User: How can a binder grip a site that combines a strand's hydrogen-bonding edge with greasy and charged side chains beside a helix? The target is acyl-CoA thioesterase from Halanaeroarchaeum sulfurireducens.

Target sequence: MTEMAFETEIPVRFSDRDTLGHVNNALYATYLDKGRIAYLRNLFGEDYDARSIVIANLEIAFRASVTDRTVVVGVRPTDIGTRSFEMDYTIASGETLAATASTVQVRVDTETGDTKRLSDQWRDALGRDIATGSGSARPSGDEDAHEDDRAADDGGDSRNLREDEQG

Starting minibinder: SAPDELELDIEESDDALVYRLRYRGQSVRFRIDRRLARGRDDAADPFERFRDMFRFFRAALRRIFREHPEPVVRDLRRAFRAAAR

Reply: All structures and binding outcomes here are computed, not measured. The binder's third strand pairs with the target's backbone from A56 to F62, while its first helix lies against target N25, A26, A29, T30 and I55.

User: What do the binder mutations P3Y, R29K and L36F do?

Reply: Predicted affinity falls sharply. Binder K29 keeps the strand pairing but loses arginine's salt bridge to target E59, and F36 trades target R63 for S65 as the binder shifts. Position 3 has no lasting contact. The starting design remains the current lead.

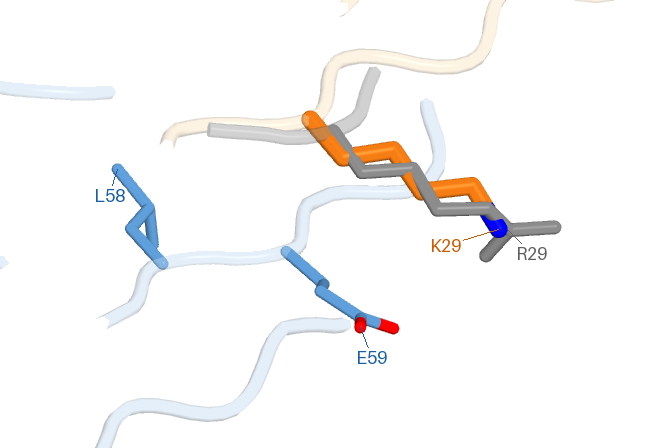
R29K beside target L58 and E59, with the old side chain gray, the new one orange and target residues blue. Each close-up shows one of several predicted models, with close polar atoms joined by dashes; the description keeps to bonds found in a majority of the models.

User: What about I32M, F65W and R66N?

Reply: The calculation strongly disfavors them. M32 still meets target F62, but N66 leaves target D157, and W65 loses phenylalanine's packing along target I55 through L58. The larger ring may not fit there.

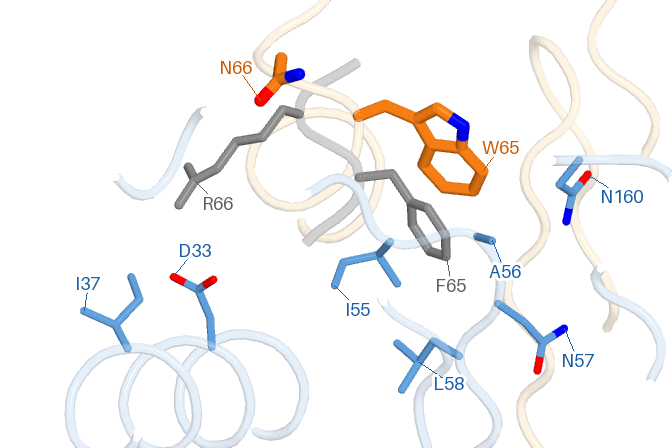
R66N and F65W near target D33 and I55 through L58.

User: And R31K with L36P?

Reply: The pair is predicted to impair binding severely. Binder R31 originally pairs with target I60 and F62, and L36 rests on F62. Proline might distort the loop, but this variant cannot be placed reliably.

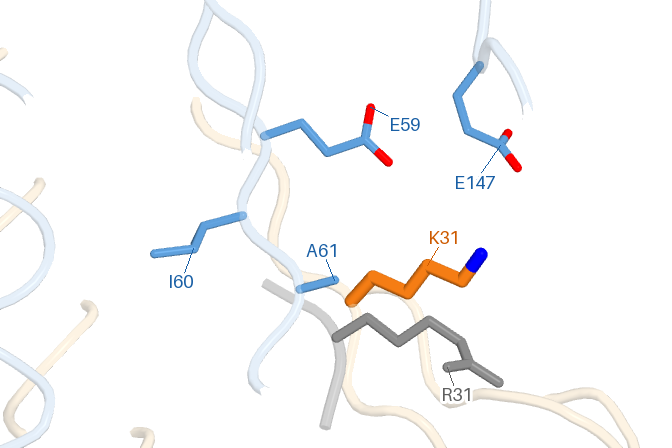
R31K near target E59, I60 and A61.

User: How do Q26L, R31A and F56S fare?

Reply: They are computed to be highly unfavorable, with no dependable binding arrangement. Serine removes a ring covering target N25, A29 and I60, a plausible cost, though both strand mutations may contribute.

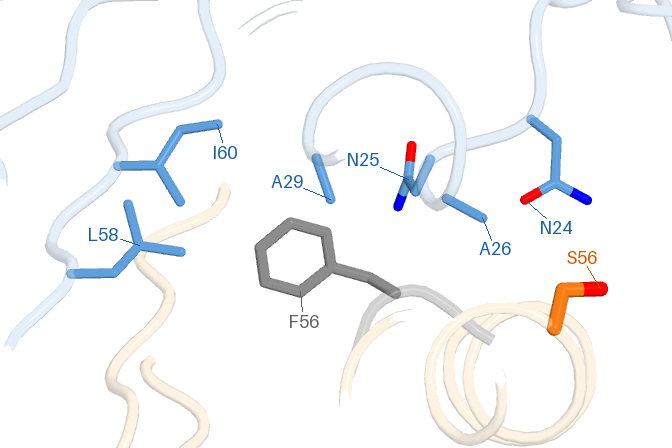
F56S overlaid on the earlier pose, near target N25, A29 and I60.

User: What happens with F30L and D52Q?

Reply: Predicted affinity drops steeply. Binder L30 retains target I60 and F62, while Q52 only grazes target N25, which aspartate lies against. The binder shifts, but these modest contact changes hardly explain the loss.

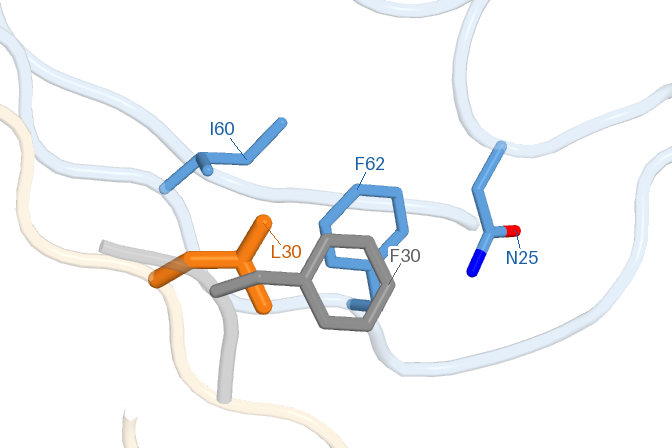
F30L among target N25, I60 and F62.

User: And R55E with R66G?

Reply: Predicted affinity is essentially unchanged, so the current lead stays. Position 55 skims target A26 either way, and G66 gives up target D157, suggesting that both binder positions are peripheral.

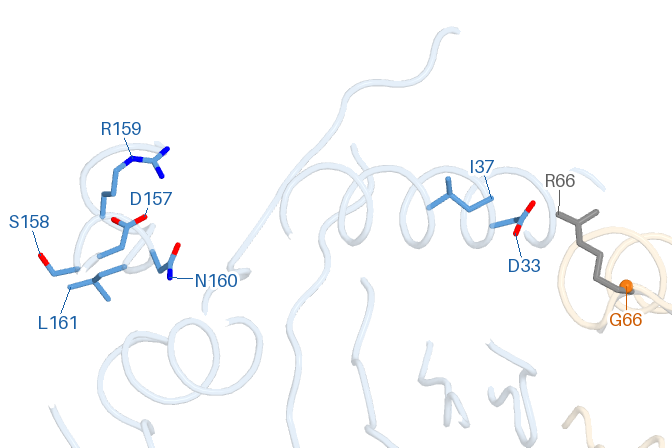
R66G near target D33, I37 and D157.

User: What about R29K, F56D and I64V?

Reply: They are predicted to destabilize the complex greatly. D56 loses the ring's packing, V64 exchanges target A29 for L58, and K29 lacks the bridge to target E59. Aspartate probably suits the largely nonpolar patch poorly.

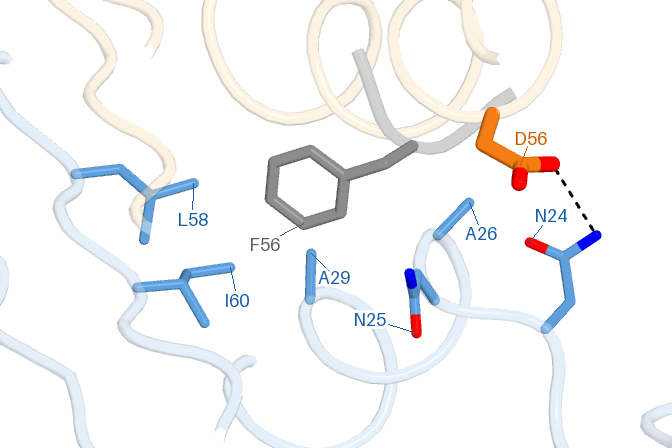
F56D near target N25, A26, A29 and I60.

User: How does V28F with R31L compare?

Reply: It is heavily disfavored by the calculation. Phenylalanine might crowd target L58, where valine sits, but the variant's placement is too uncertain to tell.

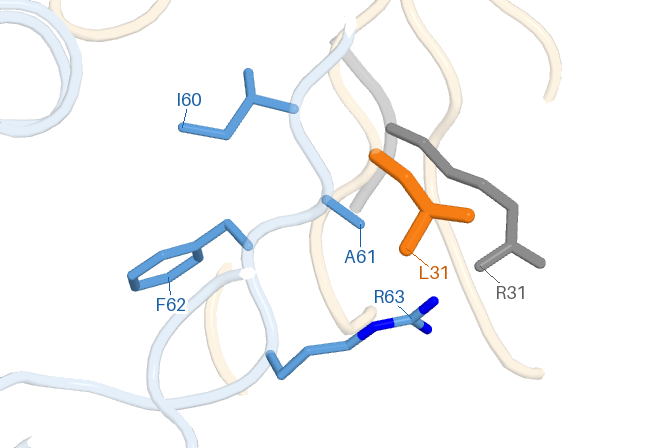
R31L beside target I60, A61 and F62.

User: And V28L, R29K and P71A?

Reply: Predicted affinity rises, making this variant the current lead. Binder L28 keeps valine's contact with target L58, perhaps filling the space better, and binder I64 gains target D33. Position 71 makes no stable contact. K29 again loses the bridge to target E59, so that bridge appears dispensable here.

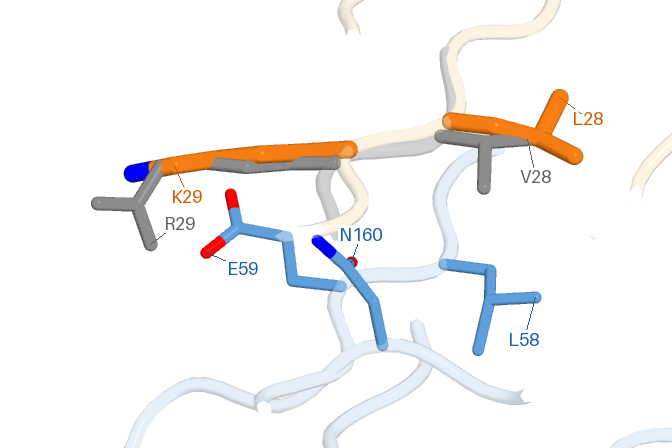
R29K and V28L beside target L58 and E59.

User: What do K29R and R55F do on that background?

Reply: They are predicted to impair binding. Arginine returns without its salt bridge to target E59, and F55, like the arginine it replaces, only brushes the target. The binder moves, but the contacts offer no clear cause.

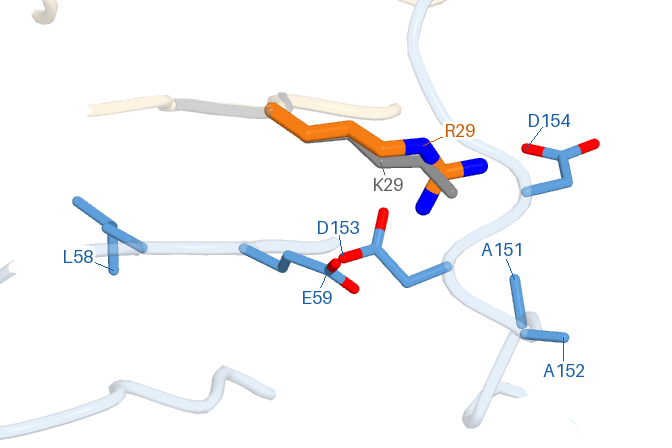
K29R near target L58 and E59, with the old binder overlaid on the new pose.

User: What about L28Y and K29L?

Reply: Predicted affinity falls a long way, and no trustworthy pose emerges. Both aromatics tried opposite target L58 accompany large losses, hinting at a size limit, though neither is tested alone.

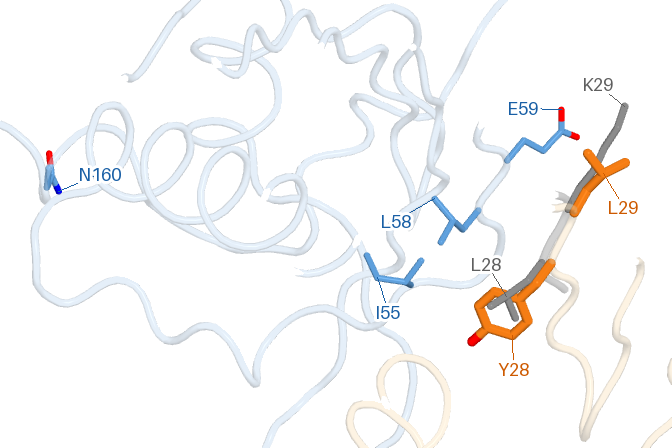
K29L and L28Y near target I55, L58 and E59.

User: And R58A with R63L?

Reply: This pair is computed to be very unfavorable. A58 loses a hydrogen bond to the backbone of target E165. L63 still touches target D33, but without arginine's salt bridge or its contact with target T30. Either mutation could contribute.

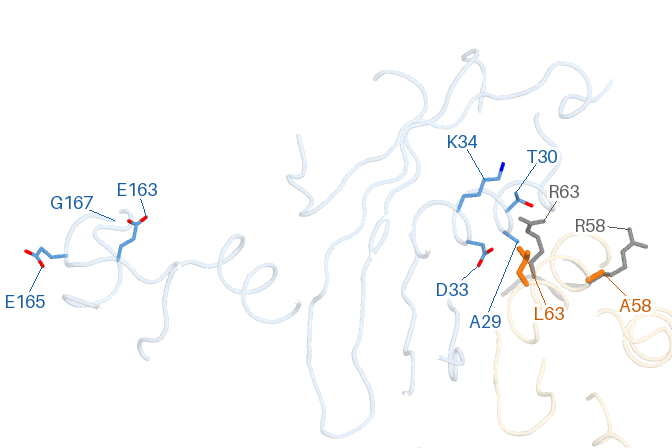
R63L and R58A near target T30, D33 and E165.

User: How do A59Y and R63M fare?

Reply: The calculation strongly disfavors them. Y59 presses on target A26 and L27, where alanine has little contact, and M63 swaps the target D33 bridge for packing. Binder I64 and F65 lose contacts, so the added bulk may displace the helix.

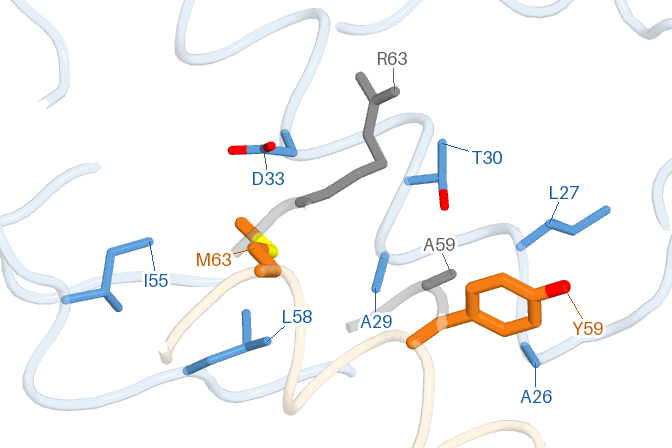
R63M and A59Y near target A26, L27, A29 and D33.

User: What about F30A and R63L?

Reply: Together they are predicted to improve binding, and both enter the current lead. A30 largely withdraws from target I60 and F62, while L63 lies against target T30 and D33 without a salt bridge. As the binder resettles, its L36, M53 and F56 gain target A64, F62 and Y28, respectively. Shrinking position 30 may let these neighbors approach. Since R63L also appears in a disfavored variant, its value probably depends on context.

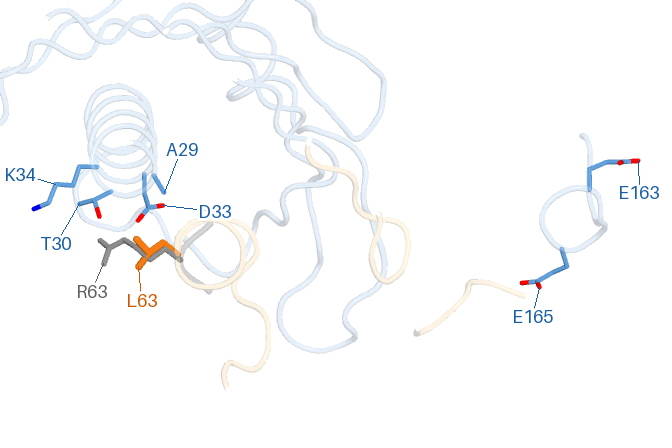
R63L beside target A29, T30 and D33.

User: And D14P, L36F and F56D?

Reply: Predicted affinity plunges. D56 keeps target N25 and makes a backbone hydrogen bond with target A26, but loses the ring's contacts with Y28, A29, I60 and F62. Binder positions 36 and 53 also leave target F62. Position 14 has no persistent contact.

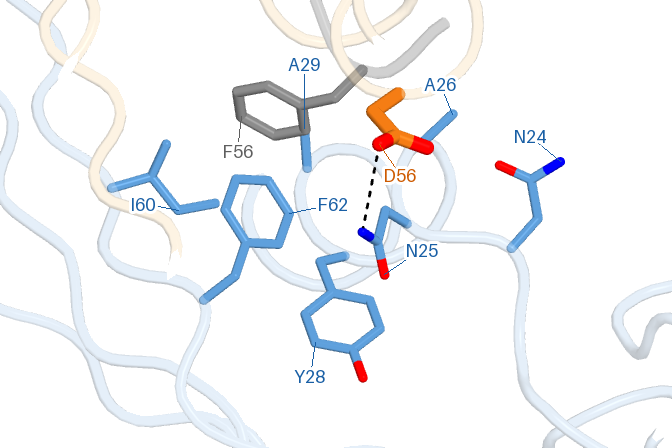
F56D among target N25, A26, Y28, I60 and F62.

User: What about just L36F and F56D?

Reply: They too are predicted to destabilize the complex severely, so the loss does not require D14P. F36 adds target N25 and S65, and D56 hydrogen-bonds to N25, but these apparently cannot replace the broad packing of binder F56.

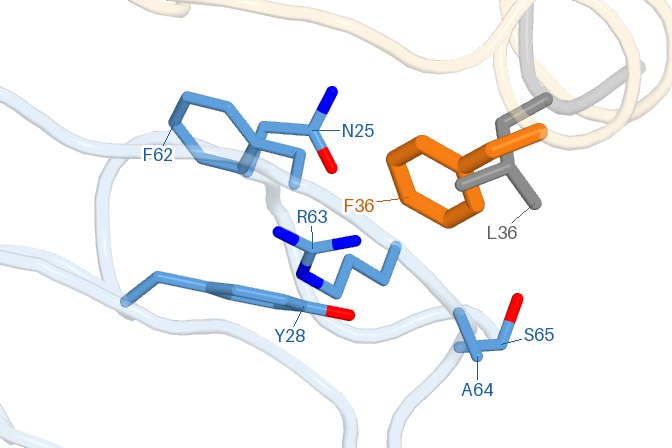
L36F near target N25 and F62 through S65.

User: And P3Y, L36F and H68D?

Reply: They are computed to be strongly unfavorable. F36 keeps target R63 and A64 but loses F62. Neither other position steadily contacts the target, which casts suspicion on L36F, although effects on the binder's fold remain possible.

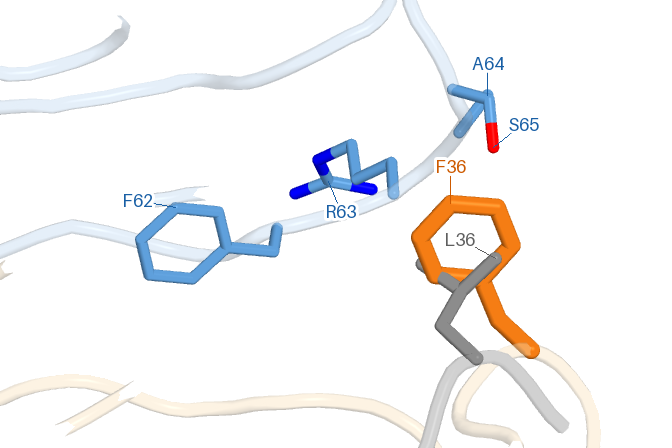
L36F beside target F62, R63, A64 and S65.

User: How do Q26Y, L36F and I64A compare?

Reply: Predicted affinity falls. Y26 replaces a hydrogen bond to the backbone of target I55 with packing, and F36 adds target S65. Binder A64 loses target A29 and D33 and scarcely reaches I55, suggesting that alanine is too short.

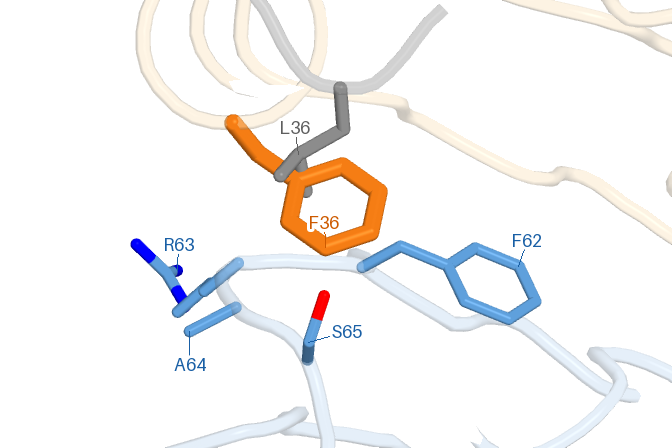
L36F near target F62 through S65.

User: Which design comes out best overall, and what does this target want?

Reply: The predictions favor the design carrying V28L, R29K, F30A, R63L and P71A, whose interface is modelled with confidence.

Final sequence: SAPDELELDIEESDDALVYRLRYRGQSLKARIDRRLARGRDDAADPFERFRDMFRFFRAALRLIFREHPEAVVRDLRRAFRAAAR

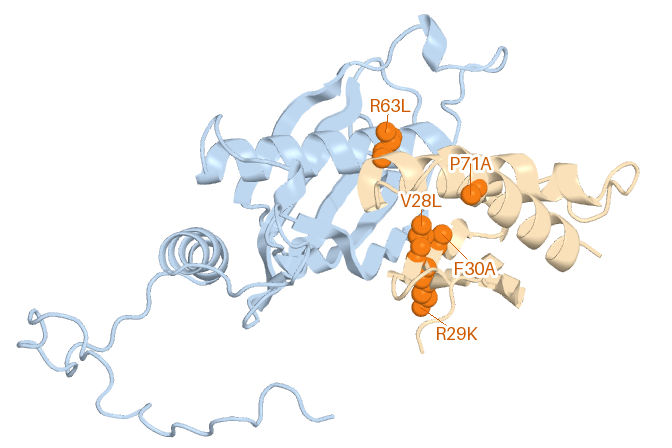
The final complex, with the target pale blue, the binder pale orange and side chains differing from the start as orange spheres.

The predictions favor a paired strand backed by nonpolar packing, though mutations come in groups, so individual preferences are inferred. Binder S27, K29 and R31 supply backbone hydrogen bonds to target A56, L58, I60 and F62, while polar Q26 bonds to the backbone of target I55.

Medium-sized nonpolar side chains surround this pairing: binder L28 against target L58, and I32, L36 and M53 around target F62. On the binder's helix, the predictions favor phenylalanine at 56 to span the target's helix and strand, with I64 and F65 covering target I55. Alanine at binder position 30 is favored together with leucine at 63, and salt bridges to target E59 and D33 appear optional.

The calculation disfavors variants with serine or aspartate at binder position 56, aromatics at 28, 36 or 59, smaller residues at 64, or tryptophan at 65. Extra contacts from one large side chain appear less valuable than letting strand, loop and helix settle against the target together.